A helical minibinder for a bacterial PIN domain-containing protein

The target is a PIN domain-containing protein from Bacteria, possibly one domain of it: MKKLEIYLDTSVIGGLFDDEFKEQSIRLVEGIKGGKINGVVSEITIGELENAPDFVKLEFETYGKKLKVVQVTLEIKELAENYIKEKIITEKFFGDALHIACATVYQVDLLVSWNFKHIVNFNKISRFNAVNLKNGYKSLQIFSPMEVLFDEE
The 70-residue starting binder, and so the first running best: EEEDEDDDFYDKKFVKVYKKHAKAFGKLNKEIIKLIIKMKENGESDSEELQALLDAYQKFREEVWKEVAQ

Predicted starting complex, target first:
Amino acid sequence: MKKLEIYLDTSVIGGLFDDEFKEQSIRLVEGIKGGKINGVVSEITIGELENAPDFVKLEFETYGKKLKVVQVTLEIKELAENYIKEKIITEKFFGDALHIACATVYQVDLLVSWNFKHIVNFNKISRFNAVNLKNGYKSLQIFSPMEVLFDEE
Amino acid sequence: EEEDEDDDFYDKKFVKVYKKHAKAFGKLNKEIIKLIIKMKENGESDSEELQALLDAYQKFREEVWKEVAQ
Repeated sequence: MKKLEIYLDTSVIGGLFDDEFKEQSIRLVEGIKGGKINGVVSEITIGELENAPDFVKLEFETYGKKLKVVQVTLEIKELAENYIKEKIITEKFFGDALHIACATVYQVDLLVSWNFKHIVNFNKISRFNAVNLKNGYKSLQIFSPMEVLFDEE
Repeated sequence: EEEDEDDDFYDKKFVKVYKKHAKAFGKLNKEIIKLIIKMKENGESDSEELQALLDAYQKFREEVWKEVAQ
């Protein structure tokens, strides 16, 4: 079977240490470590982690080598700017727009995030995808980690 | 940007209501994920079956969101 390619934003990495989100975040990371899924992050994720506490960075080292790290290209920045131009998300949250644009341009199967405010927000998801389609990209499937279940259950 | 913005994205009321519907979400997500993998194996990019599942999923998400807003 082909594996899912899942783009993770920084919130999933931090979610390993949040009691509310830990269980589902661990499940995703274990899926990456065990080779069940292909994890993708970007230069934005790496940059955001630089400001994280040492214990977050240390834990990330246990699975980070298994992740594909993609570059933030001009094409990605331009798509993210279109999300802002359409007033889906404000310039203050440009990093969140970049995560969505990265996942879109690299054609991952799923973007997975705990950011219900700006990423996994049902009022915004359809609008992000309208911009994606208008610019010649496929619709991106955007889920929270609570929504990504594997068969083993 | 500081991780304090991350606290906003897990509004406790929203998460509680969302978890209440976890089994229903899980069932739909399993079917969607299975179909995505199958389409990937076949080199397919579109499917009426996938679109129907995504539409049902989106409608369910909207109902959950309205429950939180009340």
Structures and outcomes alike are computed here, not measured, so whether any of these designs really binds is unknown.

In the first round, the edit is E to N at position 41, near the end of the binder's helix 1, where E41 lies against the target's K2. Does losing the negative charge matter?
Result: predicted affinity is essentially unchanged, and the running best stays. N41 rests against target M1, and its side chain hydrogen-bonds to the backbone of K2. The new bond may simply offset the lost attraction between opposite charges.

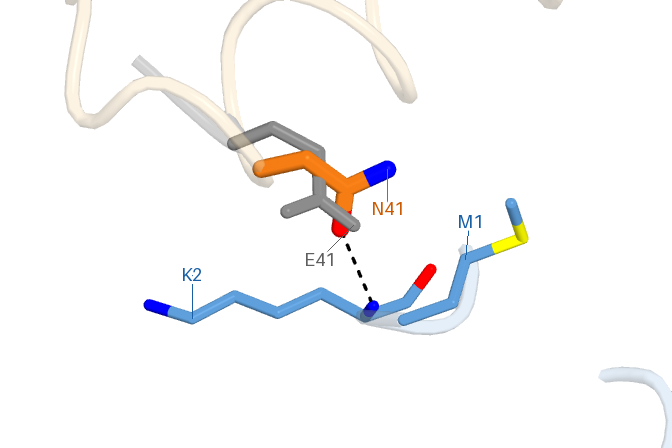
Close-up of E to N at position 41, with the old side chain gray, the new one orange and target residues M1 and K2 blue. In every panel, a dashed line is a polar contact in that particular model; some don't hold up in repeat predictions, and the text doesn't count them.

Next come two edits to the running best: E to Y at position 1, in the loose start of the chain, and L to M at position 54, in helix 2. E1 has no steady target contact; L54 rests against target Q141. What does the pair do?
Result: no real change in affinity is predicted, and the running best stays. Y1 still finds no steady partner and M54 keeps Q141, probably because M and L are similar in size and greasiness.

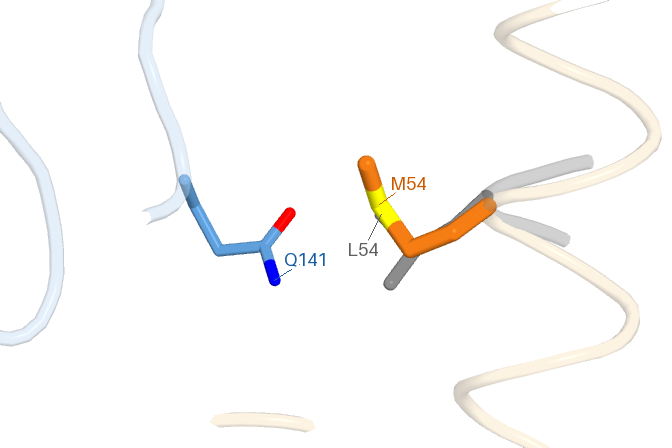
Close-up of L to M at position 54, with target residue Q141.

Now try E to D at position 41 with R to Y at position 61. E41 touches target K2. R61, in helix 2, lies against F122 and F143, hydrogen-bonds to the backbone of I142 and forms a salt bridge with E147, all on the target. How does the pair fare?
Result: the edited design is predicted to bind more weakly, so it is dropped. D41 contacts M1 and bonds to the backbone of K2, while Y61 keeps F122, bonds to the backbone of V120 and loses E147. An uncharged tyrosine cannot replace that salt bridge, though the round does not show which edit is to blame.

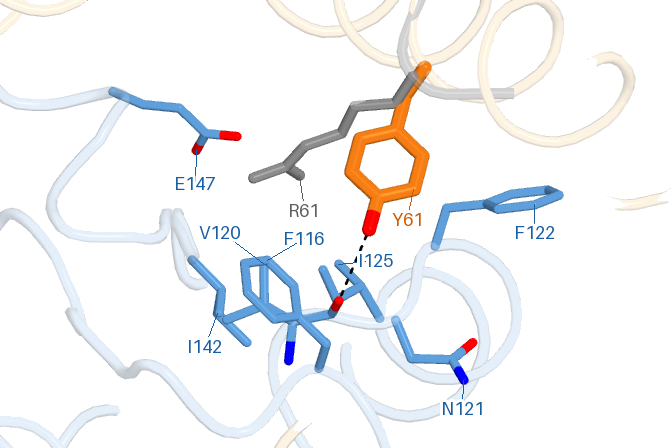
Close-up of R to Y at position 61, with target residues F116, V120, N121, F122, I125, I142 and E147.

This round reverses two charges: K to E at position 40, late in helix 1, and E to K at position 62, in helix 2. K40 touches target K2, hydrogen-bonds to the backbone of K3 and forms a salt bridge with D109. E62 has no steady contact. What follows?
Result: the pair is expected to reduce affinity, and the running best stays. Neither new side chain is placed with confidence. A negative E40 would repel D109 where K40 attracted it, a likely part of the loss, but E62K could contribute too.

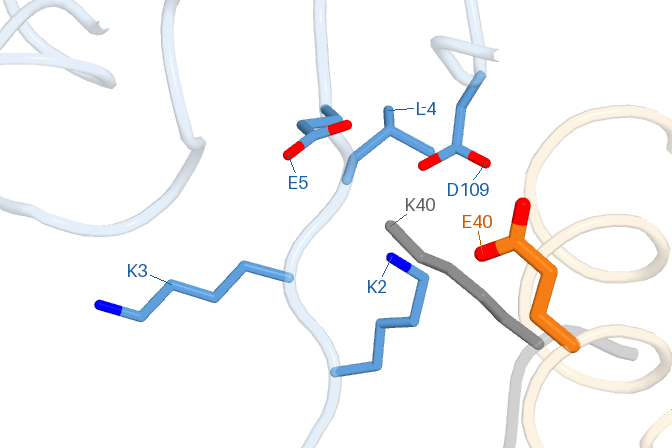
Close-up of K to E at position 40, with target residues K2, K3, L4, E5 and D109.

Consider I to N at position 33, in helix 1, together with Q to F at position 58, in helix 2. I33 sits against target L4 and V148; Q58 only grazes F122. Is a polar residue at one site and an aromatic one at the other a good trade?
Result: predicted affinity is lower, and the running best stays. F58 now lies firmly against F122, but N33 keeps L4 and loses V148. A polar side chain probably suits these greasy neighbors poorly, though the two edits are not separated.

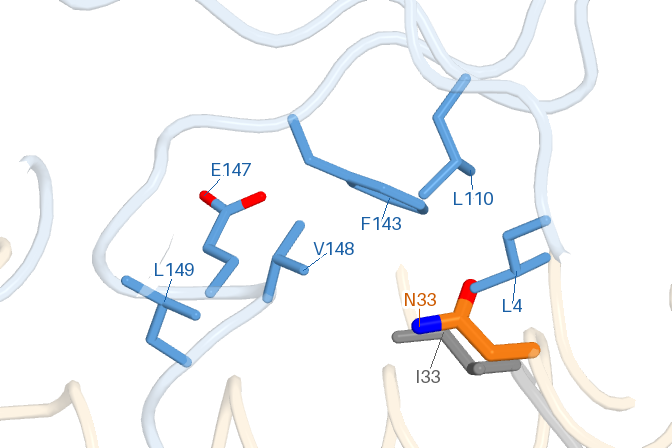
Close-up of I to N at position 33, with target residues L4, L110, F143, E147, V148 and L149.

Here the edits are E to L at position 41 and Y to M at position 57, in the middle of helix 2. E41 touches target K2; Y57 lies against F143 and hydrogen-bonds to E147. Can the binder spare these contacts?
Result: the design is predicted to bind about as tightly as before, so the running best stays. L41 has only a slight touch on K2, and M57 has no steady contact. The contacts alone would suggest a loss, and they do not explain why none is predicted.

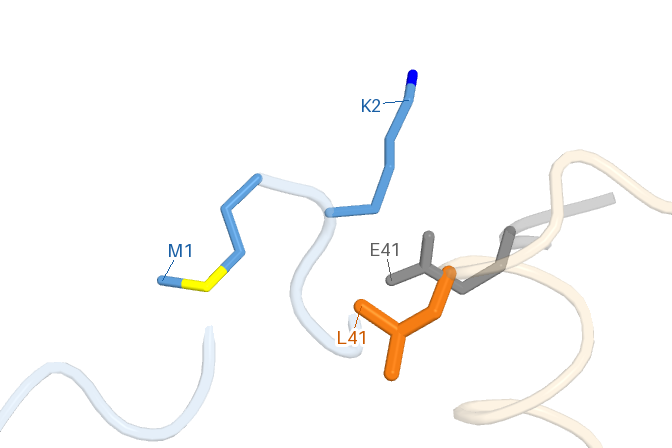
Close-up of E to L at position 41, with target residues M1 and K2.

What if position 41 goes from E to W, alone? The old side chain again rests against target K2.
Result: predicted affinity barely moves, and the running best is kept. W41 still covers K2, while the binder's W65, in helix 2, loses its contact with target F122. The large ring perhaps replaces an attraction of charges with contact area, for no net gain.

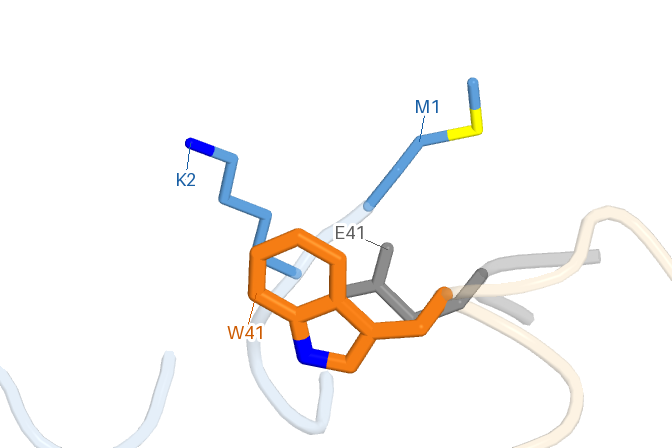
Close-up of E to W at position 41, with target residues M1 and K2.

A single edit follows, F to W at position 9, near the start of helix 1. F9 lies against target S11 and N115, and its backbone hydrogen-bonds with the backbone of F116. Does a larger aromatic help?
Result: no clear difference is predicted, and the running best stays. W9 keeps S11 but loses N115 and the backbone bond. Both residues are greasy aromatics, which may be why the swap is tolerated.

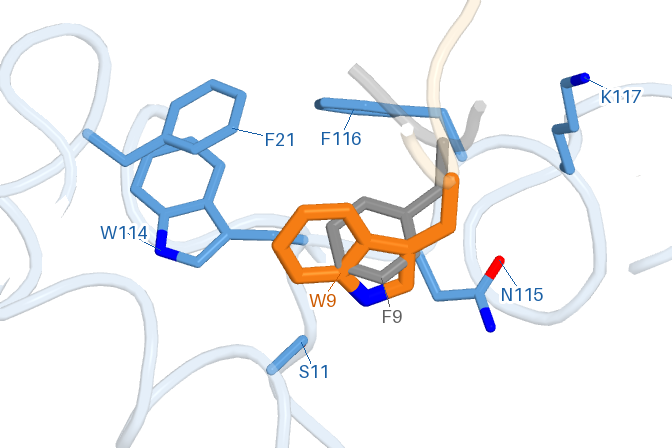
Close-up of F to W at position 9, with target residues S11, F21, W114, N115, F116 and K117.

Two helix 2 residues shrink in this round: L to V at position 54, which rests against target Q141, and R to T at position 61, with its contacts to F122 and F143, its bond to the I142 backbone and its salt bridge with E147. How much is lost?
Result: the predicted affinity holds steady, and the running best stays. V54 only grazes Q141, T61 keeps F122 alone, and W65 loses F122. The binder's N29 gains a hydrogen bond to E147, which may partly compensate. Losing the R61 salt bridge, then, need not be costly.

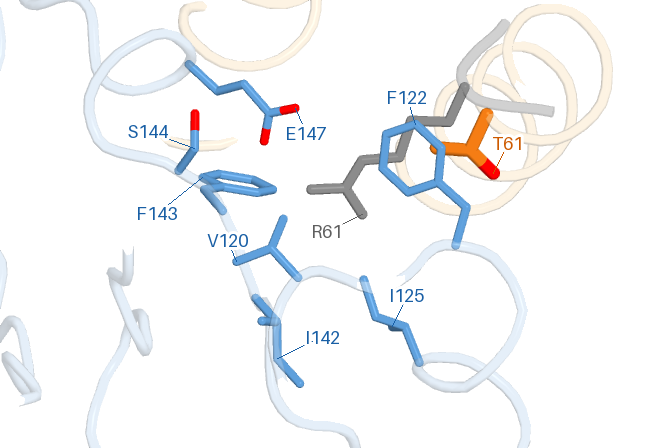
Close-up of R to T at position 61, with target residues V120, F122, I125, I142, F143, S144 and E147.

Take D to N at position 11, in helix 1, on its own. D11 has no steady target contact. What can a neutral amide do there?
Result: predicted affinity is higher, and this edit is carried forward in a new running best. N11 lies against target N115 and F116, and its side chain hydrogen-bonds to the backbone of F116 and K117. These new bonds are the likely reason, and they outweigh the loss of Y18's bond to E147 and K19's salt bridge with E20.

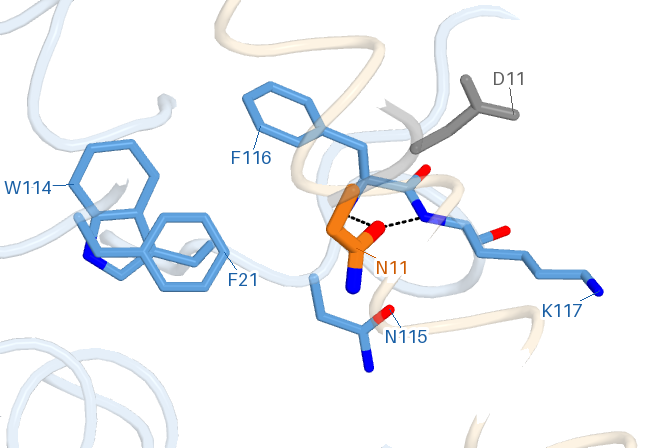
Close-up of D to N at position 11, with target residues F21, W114, N115, F116 and K117.

With N11 in place, helix 1 takes two edits: N to S at position 29 and I to F at position 33. N29 lies against target E147 and L149, and I33 against V148. What does the pair bring?
Result: the edited design is predicted to bind more tightly and becomes the running best. The S29 side chain hydrogen-bonds to the backbone of E147, and F33 reaches L4, L110, F143 and V148. A larger greasy ring among greasy neighbors is a plausible cause, but the credit is shared.

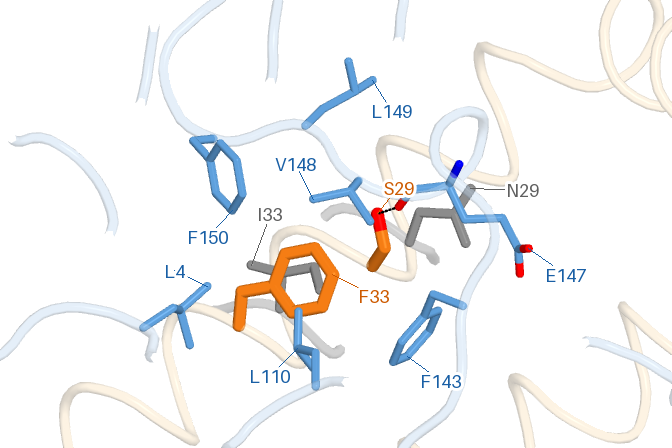
Close-up of I to F at position 33 and N to S at position 29, with target residues L4, L110, F143, E147, V148, L149 and F150.

The next pair is D to E at position 4, near the start of helix 1, and K to L at position 40. D4 has no steady contact; K40 touches target K2 and D109, bonds to the K3 backbone and forms a salt bridge with D109. Can a greasy side chain stand in for the lysine?
Result: a large drop in affinity is predicted, and the running best stays. E4 still touches nothing steadily. L40 rests against K2, K3 and L4 but cannot pair with the charge on D109, which probably hurts, although D4E came along with it.

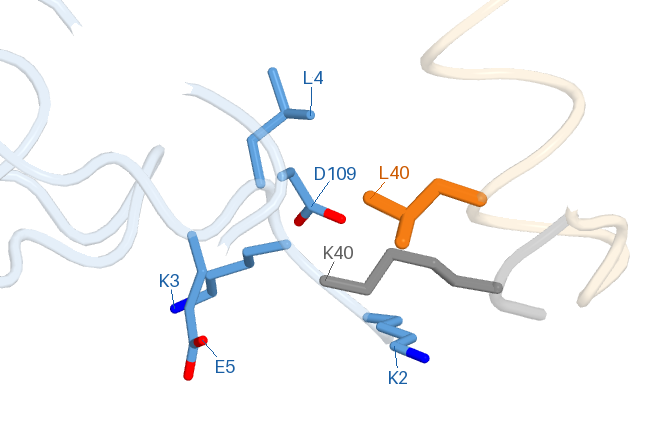
Close-up of K to L at position 40, with target residues K2, K3, L4, E5 and D109.

Now D to V at position 8, in helix 1, joins R to Y at position 61. D8 sits close to target D18, a like charge. R61 touches F122, bonds to the I142 backbone and forms a salt bridge with E147. Does removing the repulsion pay?
Result: the pair is predicted to bind far more weakly, and the running best stays. V8 has no steady contact, and Y61 lies against V120 and F122 without the salt bridge. Relieving one repulsion evidently does not rescue the pair; the contacts do not show which edit costs more.

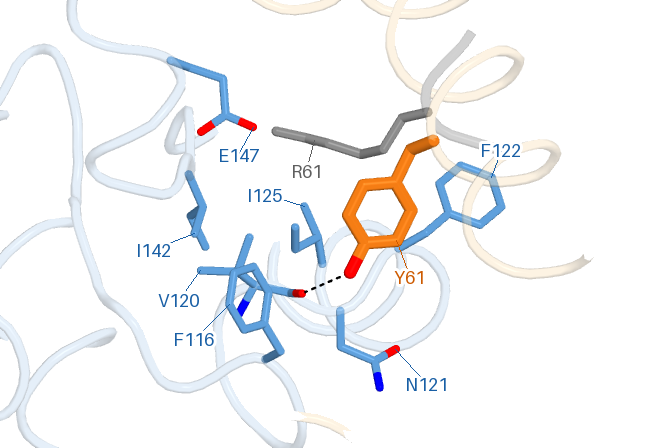
Close-up of R to Y at position 61, with target residues F116, V120, N121, F122, I125, I142 and E147.

What happens when F becomes I at position 14, in helix 1, where F14 lies against target F116?
Result: predicted affinity stays level, and so does the running best. I14 still covers F116. One greasy side chain seems able to do the other's work here.

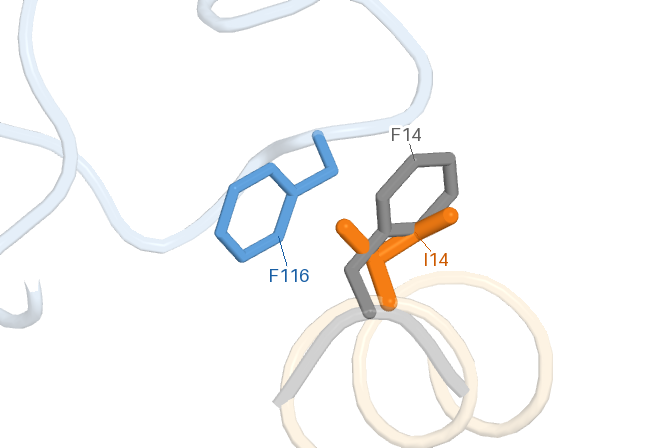
Close-up of F to I at position 14, with target residue F116.

Two aromatics become histidine: F to H at position 14, against target F116, and Y to H at position 57, which touches F143 and E147 and hydrogen-bonds to E147. Is the milder, more polar ring acceptable?
Result: the double edit is expected to enhance affinity, and it is carried forward as the running best. H14 keeps F116; H57 keeps F143 and the bond to E147. Elsewhere, S29 gains a bond to the backbone of L149, and F33 reaches L149. Histidine can both stack and hydrogen-bond, which may help, but the two edits cannot be told apart.

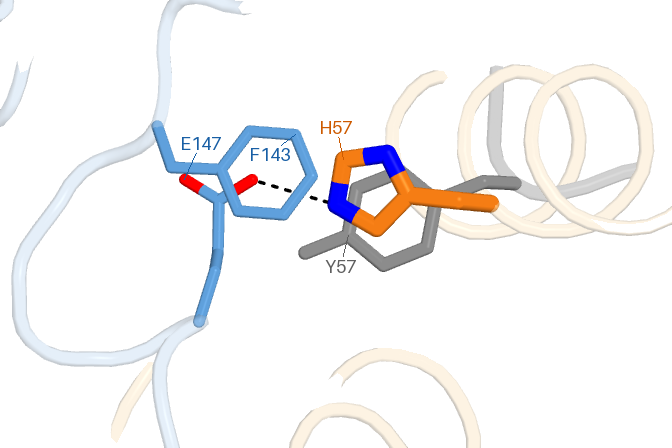
Close-up of Y to H at position 57, with target residues F143 and E147.

Consider E to D at position 41 with E to P at position 62. E41 touches target K2, and E62, in helix 2, now lies against F122. Is either change harmless?
Result: predicted affinity is much lower, and the running best stays. D41 touches M1 and bonds to the K2 backbone, and P62 keeps F122, so the direct contacts do not explain the drop. Proline commonly disrupts helices, which is a likely cause, but E41D is not cleared.

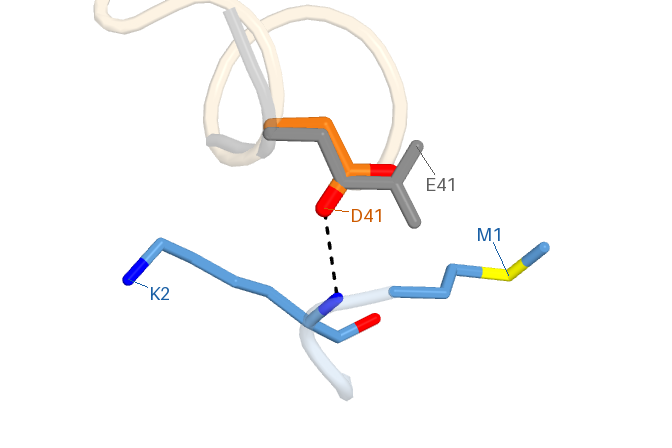
Close-up of E to D at position 41, with target residues M1 and K2.

The overall best is therefore the design with N11, H14, S29, F33 and H57, predicted to bind far more tightly than the start: EEEDEDDDFYNKKHVKVYKKHAKAFGKLSKEIFKLIIKMKENGESDSEELQALLDAHQKFREEVWKEVAQ

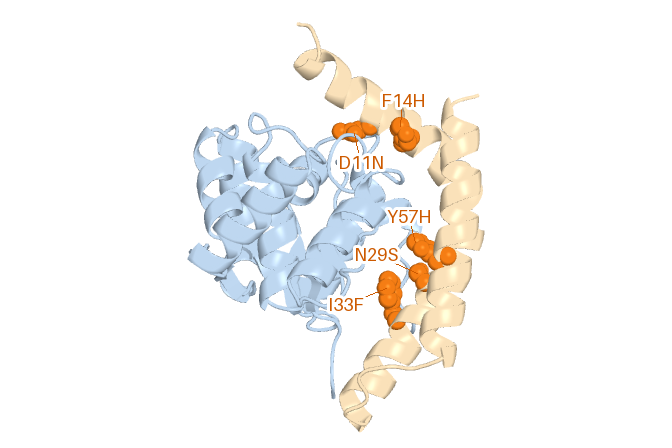
The whole final complex, with the target pale blue, the binder pale orange and the side chains that differ from the start shown as orange spheres.

What does this target want from a binder? The predictions favor a neutral, hydrogen-bonding N at position 11, facing the backbone of target F116 and K117; this is the one gain traced to a single edit. At position 33 they favor a large greasy side chain among L4, L110, F143 and V148, and they disfavor a polar one, though each test there had a companion edit. S29 shares the credit with F33, and H14 with H57.

Position 40 appears to need a positive charge for target D109: both E and L did worse, each alongside another edit. At position 61, Y is best avoided, since both pairs containing it lost, yet T was tolerated beside V54, so the arginine's salt bridge is helpful at most, not proven essential. Position 41 is forgiving of N and W, and of L beside M57, while D appeared only in losing pairs. Position 9 accepts W, and position 14 accepts I. Proline inside helix 2 is a risk the predictions advise against.